Designing an antibody Fv against a bacterial DUF1653 domain-containing protein

Target sequence: MQLGIYRHYKGREYLVIGIAKYEENLEDMVIYQALYDDYTLWARKREVFEEQVDIPEAGYSGPRFQFVRPFTPEDLVAHPQALWTAR

Starting Fv, numbered sequentially along each chain: VH: EVQLVESGGGLVQPGGSLRLSCAASGFTFSNHIMHWVRQAPGKGLEWVAYIATRNGIKSYADSVKGRFTISADTSKNTAYLQMNSLRAEDTAVYYCARFLNDYHDDGYEPTPEAIDYWGQGTLVTVSS VL: DIQMTQSPSSLSASVGDRVTITCRASQSIGLMLAWYQQKPGKAPKLLIYSAKILQSGVPSRFSGSRSGTDFTLTISSLQPEDFATYYCQQDLSSPRTFGQGTKVEIK

The two are predicted to dock like this:
């Protein structure tokens, strides 16, 4: 799984920070942050995050989240609250 | 039941200041983005500002940047709009409004990703 | 900034007419478009969110559609209570801009 900016099929963008283990059952959880509003940090089962969806109401068929690009230092100017650090 | 009650409007001279309040009840205030939207007499709607009540992140329209300050007090379930350096073009009815953060597409009941409740509005008149 | 261009600015219609109002975004906003109804002296009321989803309690004669950056509000059979001003708003990013409004008047 690539880290960086993903676009949800509704059009909102998120920063995928990494993958964590859910301690109780050892499932992989994608950790991702909204790049809008209050920059909420989310967790979702990896297989659900990566799934293909068919949403007839939206006229959409494709990935639930589509990789856009890696997060860059320029993106921190636009999103200073993003939980990202340069190495 | 959801309620948003604006107050603090009135007549003020150009260059003056005014503070609007929006008292909220009937919902979890900290889960929302609170907005101010204004409407000049006989004109359309203009978005003014929002505040994310959970962490205080703010955004402003260019027309008010540097003059208006949005804030919230979660202990009082109240949003505020401090308006300084008022101009005639700031004359409008000011609406308080709420926006629920997205509960992703896996919910059994879709959540509105829009302003779903508006207050009654409070009139601000900027005139000599 | 994302500009929302709404048309027409006004229209006259009779009860029972099919009414179509359009809103164009200056850039992609995905599905993040809402429609509001406002009657004189009243606050706006949410009709449709996410381009196509009807808000609870809104009559089924209202519908929304999207083609790229073009969005449409349709009233399939206009009722007397539908004479009002309609606004679109993009909800993708700040500033959360509104269209200019469309006044629907009785013919």
């Amino acid at each position: 799984m690539q880290l960086g900016i993903y676009r949800h099929y509704k059009g909102r963008e998120y920063l995928v920070i990494g993958i964590a283990k859910y301690e109780e059952n050892l499932e992989d959880m994608v950790i991702y942050q909204a790049l809008y509003d209050d920059y909420t940090l989310w967790a979702r089962k990896r297989e659900v995050f990566e799934e293909q969806v068919d949403i007839p109401e939206a006229g959409y068929s494709g990935p639930r989240f589509q990789f856009v690009r890696p997060f860059t230092p320029e993106d921190l100017v636009a999103h200073p609250q993003a939980l990202w650090t340069a190495r | 039941e959801v309620q948003l009650v604006e107050s603090g409007g009135g007549l003020v001279q150009p260059g003056g200041s005014l503070r609007l309040s929006c008292a909220a009840s009937g919902f979890t205030f900290s889960n929302h983005i609170m907005h101010w939207v204004r409407q000049a007499p006989g004109k359309g709607l203009e978005w003014v500002a929002y505040i994310a009540t959970r962490n205080g992140i703010k955004s402003y329209a260019d027309s008010v940047k540097g003059r208006f300050t949005i804030s919230a007090d979660t202990s009082k379930n109240t949003a505020y709009l401090q308006m300084n350096s008022l101009r005639a073009e700031d004359t409008a009815v000011y609406y308080c409004a709420r926006f629920l953060n997205d509960y992703h597409d896996d919910g059994y009941e879709p959540t509105p990703e829009a302003i779903d409740y508006w207050g009654q509005g409070t009139l601000v008149t900027v005139s000599s | 900034d994302i500009q929302m261009t709404q048309s027409p600015s006004s229209l006259s219609a009779s009860v029972g007419d099919r009414v179509t109002i359009t809103c164009r975004a200056s850039q992609s906003i995905g599905l993040m478009l809402a429609w509001y109804q406002q009657k004189p002296g009243k606050a706006p009321k949410l009709l449709i969110y996410s381009a196509k989803i009807l808000q609870s309690g809104v009559p089924s004669r209202f519908s929304g559609s999207r083609s790229g950056t073009d969005f449409t509000l349709t009233i399939s059979s206009l009722q007397p209570e539908d004479f009002a001003t309609y606004y679109c708003q993009q909800d993708l990013s700040s500033p959360r801009t509104f269209g200019q409004g469309t006044k629907v008047e009785i013919k």

All structures and binding changes described here were predicted by computer, and none was measured at the bench.

Mutant 1. Heavy-chain I33R and D105P, together with light-chain L92V and R96I, reduced predicted binding. Heavy-chain Arg33 formed a salt bridge with target Asp37 but lay near the like-charged target Arg12, while light-chain Ile96 gave up the bridge that arginine had made to Asp37. Heavy-chain Pro105 settled against target Tyr14 and Trp42, and light-chain Val92 kept the leucine's contacts. The pose shifted, no single swap could be blamed, and the starting design remained the incumbent.

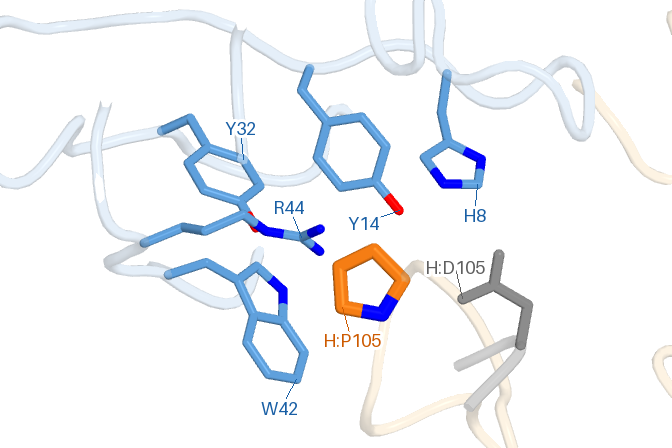
Heavy-chain D105P near target His8, Tyr14, Tyr32, Trp42 and Arg44, with the old binder laid onto the new pose (old side chain gray, new one orange, target residues blue). Dashes in these pictures mark polar contacts in a single prediction; the text follows the consensus of the predictions, so the two can differ.

Mutant 2. Heavy-chain L100H, in CDR-H3, was computed to be favorable. Neither leucine nor histidine touched the target consistently, but heavy-chain Asp105 now packed against target His8. The swap may have acted indirectly, by altering how the loop sat. This mutant became the incumbent.

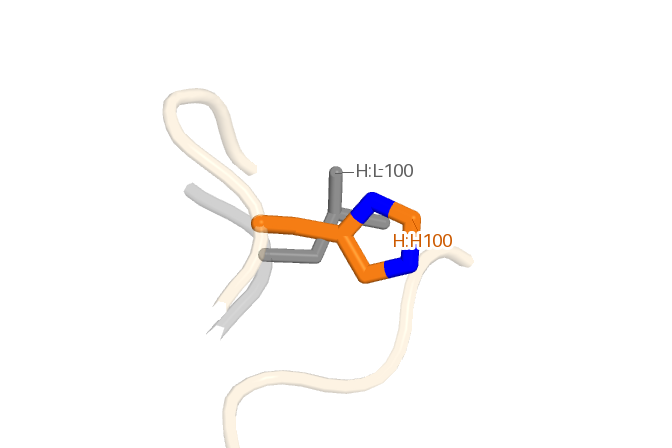
Heavy-chain L100H, with no target residue close enough to be drawn.

Mutant 3. For heavy-chain I33R alone, the predicted effect was negative. The isoleucine in CDR-H1 had rested on target Asp37, and arginine kept that contact while adding salt bridges to Asp37 and Asp38. Elsewhere, however, heavy-chain Arg54 lost a hydrogen bond to target Thr40, and heavy-chain Asp106 lost a salt bridge to target Arg64. The long side chain perhaps disturbed more than its charge repaid, and it was not kept.

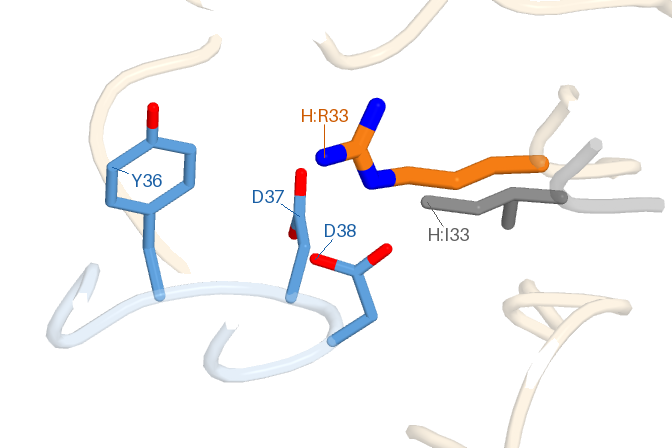
Heavy-chain I33R beside target Tyr36, Asp37 and Asp38.

Mutant 4. Heavy-chain H104D left predicted binding unchanged. The histidine had only grazed target Lys10, whereas aspartate hydrogen-bonded to target Tyr32, packed against Trp42 and paired with Arg44. Burying a charge costs it favorable contact with water, which may have offset these gains. The incumbent stayed.

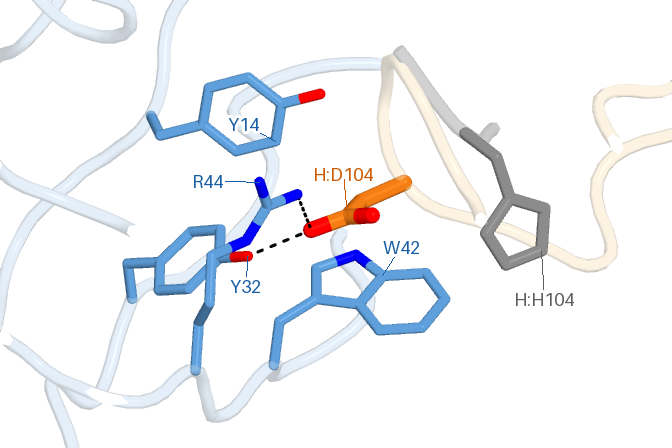
Heavy-chain H104D among target Tyr14, Tyr32, Trp42 and Arg44, with the old binder laid onto the new pose.

Mutant 5. With light-chain K52Y, in CDR-L2, predicted binding improved. Lysine had lain against target Glu57 and hydrogen-bonded to its backbone. Tyrosine traded that bond for broader packing across target Ile55, Glu57 and Ala58, a partly nonpolar patch that plausibly suited a ring better than a flexible, charged side chain. Heavy-chain Arg54 also gained a hydrogen bond to the backbone of target Asp38. Tyr52 was carried forward.

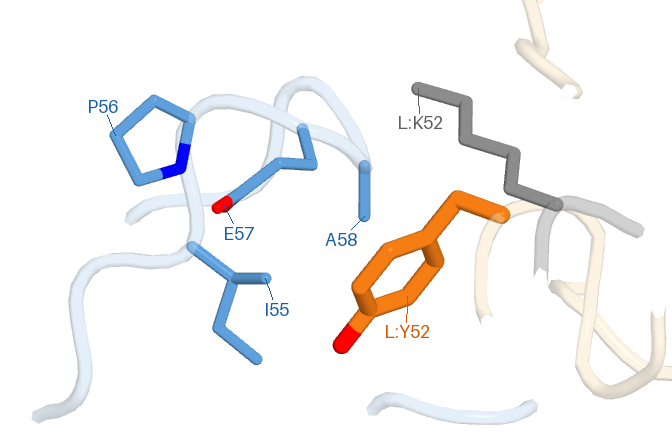
Light-chain K52Y next to target Ile55, Pro56, Glu57 and Ala58.

Mutant 6. The heavy-chain swaps F99T, N101T, Y103H and G107P, all in CDR-H3, had a positive predicted effect. Thr101 packed against target Asp38, to which asparagine had hydrogen-bonded. His103 brushed target Tyr14, Tyr36 and Trp42, while Thr99 and Pro107 made no lasting contact. Such modest changes hardly explained the gain. Proline in place of glycine may have stiffened the loop, but no swap was tested alone, and all four entered the incumbent together.

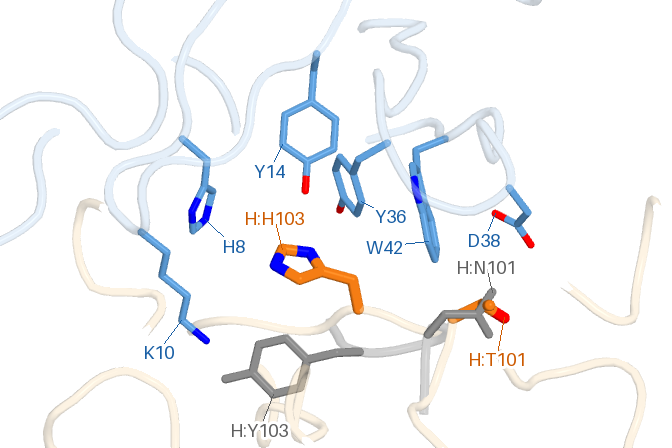
Heavy-chain Y103H and N101T with target His8, Lys10, Tyr14, Tyr36, Asp38 and Trp42.

Mutant 7. Combining heavy-chain A52K, I57A, T101V and D105E reduced predicted binding sharply. In the incumbent, heavy-chain Asp105 had hydrogen-bonded to target His8, packed against His8 and Tyr9, and formed salt bridges with Arg44 and Arg64. Glutamate, despite its identical charge, held none of these in the shifted pose. Heavy-chain Ala57 and Val101 also came away from the target, and heavy-chain Asn55 let go of target Asp38. New contacts, including a bridge from heavy-chain Lys52 to target Asp37, apparently could not compensate, and the mutant was dropped.

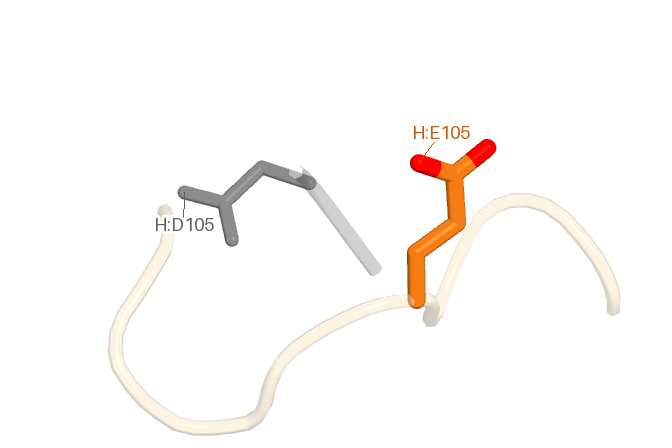
Heavy-chain D105E, with the old binder laid onto the new pose and no target residue close enough to be drawn.

Mutant 8. Heavy-chain I57K and E113W, with light-chain Y52W and L92T, were computed to be strongly unfavorable. Heavy-chain Lys57 touched target Asp37 and Tyr39, where isoleucine had covered Asp38, Tyr39 and Gln81. Heavy-chain Trp113 packed against target Lys10, Arg12 and Tyr36 but could not replace the glutamate's salt bridge to Lys10. Light-chain Thr92 lost the leucine's hold on target Gly11 and Arg12, whereas light-chain Trp52 kept the tyrosine's partners. Any of the losses could have mattered, and the incumbent stood.

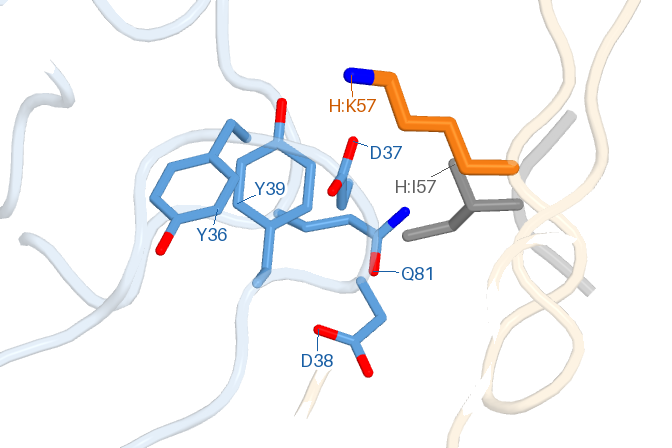
Heavy-chain I57K near target Tyr36, Asp37, Asp38, Tyr39 and Gln81.

Mutant 9. Predicted binding was greatly reduced by heavy-chain N55Y, I57K, T101N and H103Y, the last two restoring starting residues. Tyr55 lost the asparagine's hydrogen bond to the backbone of target Asp38, Lys57 scarcely reached that residue, and Asn101 made no stable contact. Tyr103 only skimmed target Trp42. As the pose moved, heavy-chain Ala52 and Arg54 lost their packing and salt bridge with Asp38 too. This broad retreat from one target residue probably outweighed the hydrogen bonds gained elsewhere, and none of the swaps was kept.

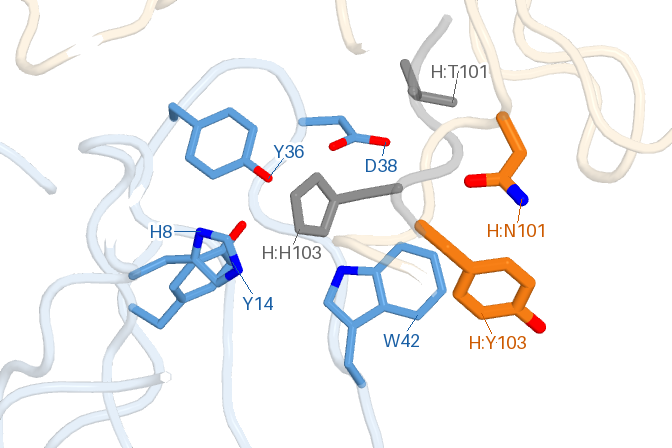
Heavy-chain H103Y and T101N with target His8, Tyr14, Tyr36, Asp38 and Trp42.

Mutant 10. Light-chain L92Y, in CDR-L3, had a negative predicted effect. Tyrosine packed against target Gly11 and Arg12 as leucine had, and added a hydrogen bond from its own backbone to Arg12. The contacts therefore did not explain the decline, although leucine may simply have fitted the surface better. Leu92 was retained.

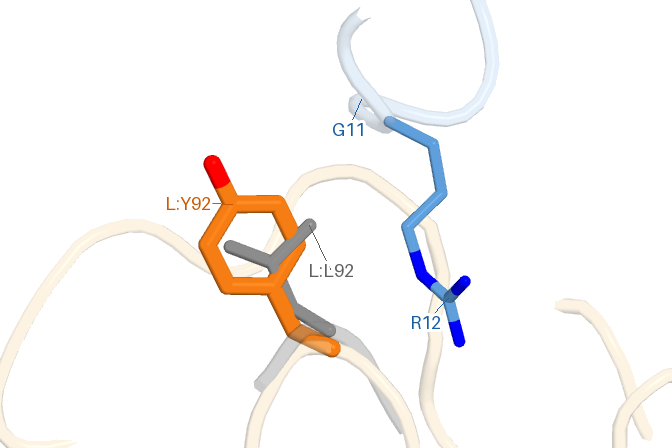
Light-chain L92Y against target Gly11 and Arg12.

Mutant 11. Heavy-chain D106E was computed to be neutral. Aspartate had been in marginal contact with target Tyr9, Arg44 and Arg64, and glutamate hydrogen-bonded to Arg64 through its own backbone. Neither side chain seemed to contribute much, and the incumbent was kept.

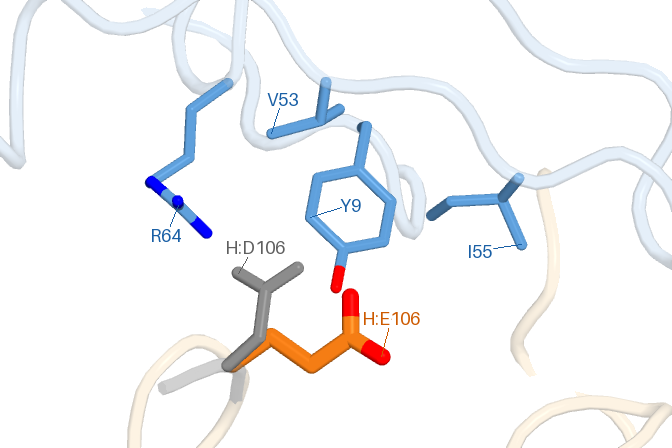
Heavy-chain D106E near target Tyr9, Val53, Ile55 and Arg64.

Mutant 12. After light-chain I53P, predicted binding was essentially the same. Proline lost the isoleucine's faint contact with target Lys10, and light-chain Ser50 lost its hydrogen bond to that lysine. Meanwhile heavy-chain Glu113 packed against Lys10, and the backbone of heavy-chain Asp105 bonded to target Tyr9. These small changes may have cancelled, and the swap was not adopted.

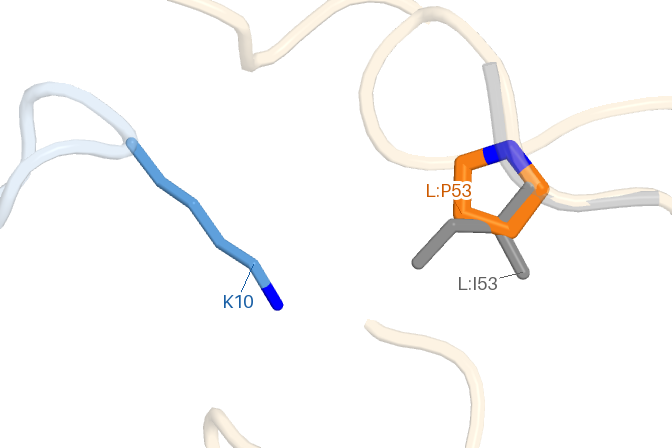
Light-chain I53P beside target Lys10.

Mutant 13. Light-chain S50R made no appreciable difference to predicted binding. Arginine replaced the serine's hydrogen bond to target Lys10 with packing, bringing two positive charges close together. As in mutant 12, that hydrogen bond appeared dispensable. Ser50 stayed in the incumbent.

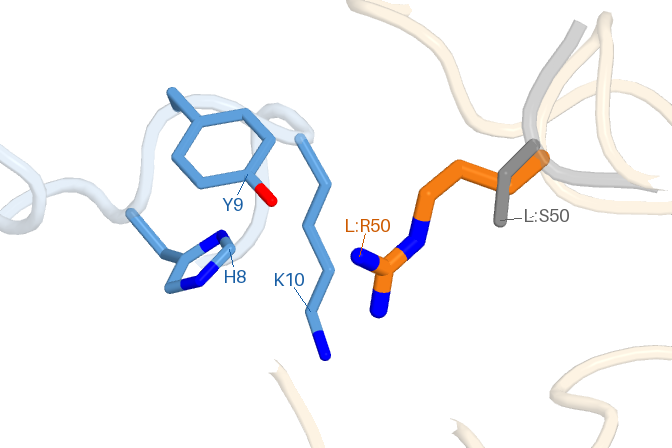
Light-chain S50R near target His8, Tyr9 and Lys10.

Mutant 14. The predicted effect of heavy-chain I33V was neutral. Valine, one carbon smaller, still rested on target Asp37. Taken with the result for arginine in mutant 3, this suggested that a compact nonpolar side chain was enough here. The incumbent kept its isoleucine.

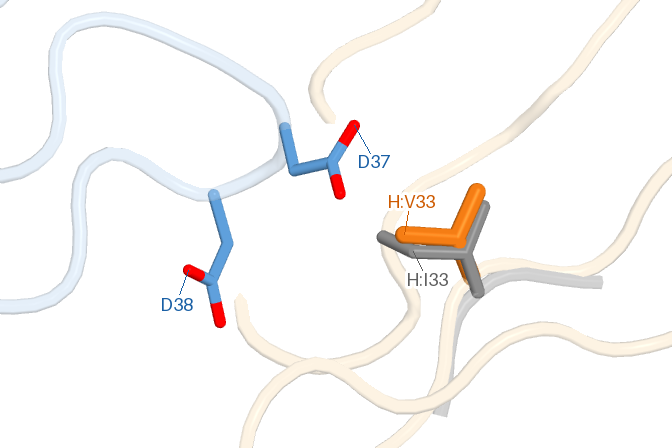
Heavy-chain I33V next to target Asp37 and Asp38.

Mutant 15. With heavy-chain D102Y, predicted binding was unchanged. Both side chains only brushed target Trp42. The neighboring heavy-chain His103 gained packing against Trp42 and hydrogen bonds to target Tyr14 and Arg44, yet as in mutant 4, extra contacts on this patch brought no computed benefit. The swap was left behind.

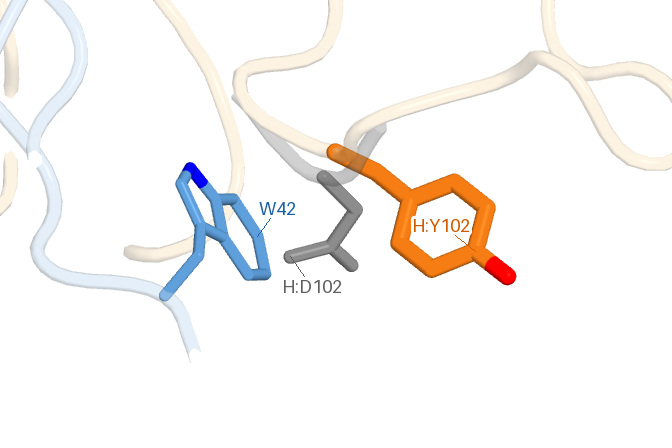
Heavy-chain D102Y beside target Trp42.

Mutant 16. Heavy-chain R54K, in CDR-H2, left predicted binding about where it had been. Arginine had made a salt bridge with target Asp38 and a hydrogen bond to its backbone, whereas lysine merely packed against it. Those polar bonds were apparently not essential, at least while a long, positive side chain remained nearby. The incumbent stood.

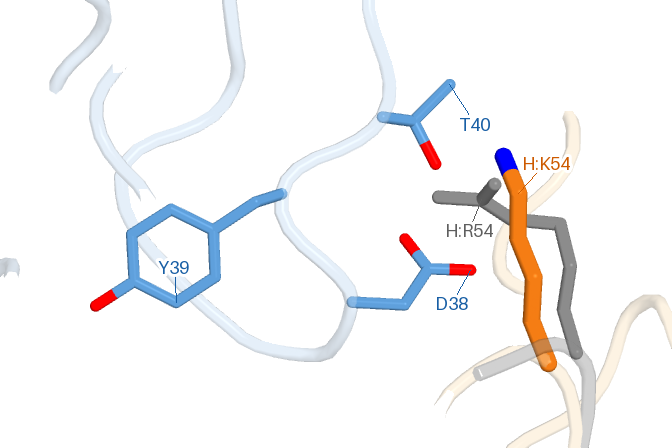
Heavy-chain R54K with target Asp38, Tyr39 and Thr40.

Mutant 17. Heavy-chain I57V and P107L, plus light-chain Y52F and L92F, were computed to be unfavorable. Heavy-chain Leu107 found new contacts with target Tyr9, Lys10 and Ile55, but the other three positions each covered less. Heavy-chain Val57 kept only target Tyr39, light-chain Phe52 lost target Ile55, and light-chain Phe92 lost target Arg12. Thinner packing was a plausible cause, though it could not be traced to one swap, and the mutant was discarded.

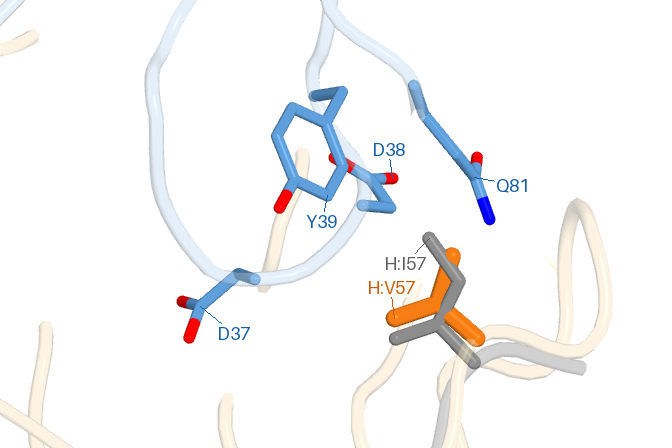
Heavy-chain I57V near target Asp37, Asp38, Tyr39 and Gln81.

Mutant 18. Heavy-chain N55R, D102T and D106S, together with light-chain L92R, reduced predicted binding by a wide margin. Heavy-chain Arg55 stayed bonded to target Asp38 and reached Gln81 and Trp84, but heavy-chain Arg54 lost its salt bridge. Heavy-chain Thr102 and Ser106 changed only marginal contacts. Light-chain Arg92 exchanged the leucine's packing for a bond from its own backbone to target Arg12, and light-chain Met32 slipped off target Lys10. Two added arginines may have unsettled both regions, but the cause was not isolated, and the incumbent remained.

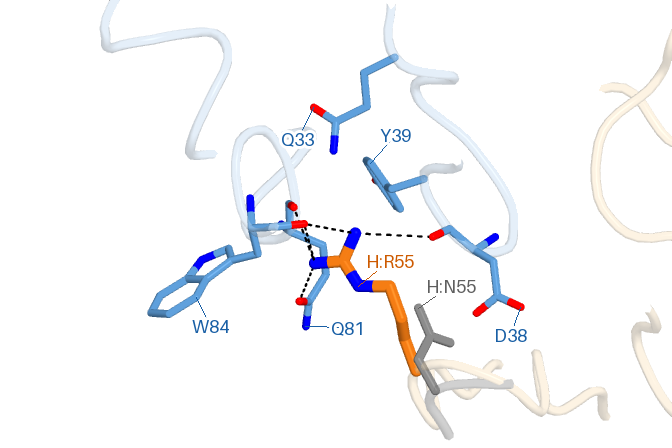
Heavy-chain N55R among target Gln33, Asp38, Tyr39, Gln81 and Trp84.

The best design overall was mutant 6, carrying heavy-chain F99T, L100H, N101T, Y103H and G107P and light-chain K52Y. Its predicted binding was greatly improved over the start, and its interface was modelled with confidence.

Final sequence: VH: EVQLVESGGGLVQPGGSLRLSCAASGFTFSNHIMHWVRQAPGKGLEWVAYIATRNGIKSYADSVKGRFTISADTSKNTAYLQMNSLRAEDTAVYYCARTHTDHHDDPYEPTPEAIDYWGQGTLVTVSS VL: DIQMTQSPSSLSASVGDRVTITCRASQSIGLMLAWYQQKPGKAPKLLIYSAYILQSGVPSRFSGSRSGTDFTLTISSLQPEDFATYYCQQDLSSPRTFGQGTKVEIK

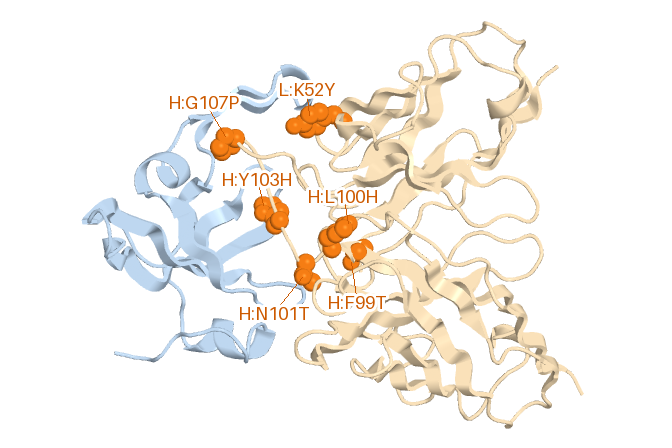
The whole final complex, with the target pale blue, the binder pale orange and the side chains that differ from the start as orange spheres.

Around the target's Asp37–Tyr39 loop, the predictions favored a close-fitting, largely uncharged set of heavy-chain residues: isoleucine or valine at 33, Ala52, Asn55, Ile57 and Thr101, with arginine or lysine at 54. Light-chain Arg96 supplied a salt bridge to target Asp37. Adding more positive charge around this acidic loop never helped, although only heavy-chain I33R tested that alone.

On the target's basic surface, the favored design placed heavy-chain Asp105 against His8, Arg44 and Arg64, and heavy-chain Glu113 against Lys10. Light-chain Leu31, Met32 and Leu92 packed along the target's Tyr9–Arg12 stretch, and light-chain Tyr52 covered target Ile55, Glu57 and Ala58. CDR-H3 residues with little or no target contact also mattered, possibly by shaping the loop.

The predictions argued against arginine at heavy-chain 33 and tyrosine at light-chain 92. Every mutant that replaced heavy-chain Asn55, Ile57, Asp105 or Glu113 also fared worse, though always with other swaps present. Overall, they favored preserving the packing around target Asp38 and Gly11–Arg12, along with the acidic anchors, over simply adding contacts.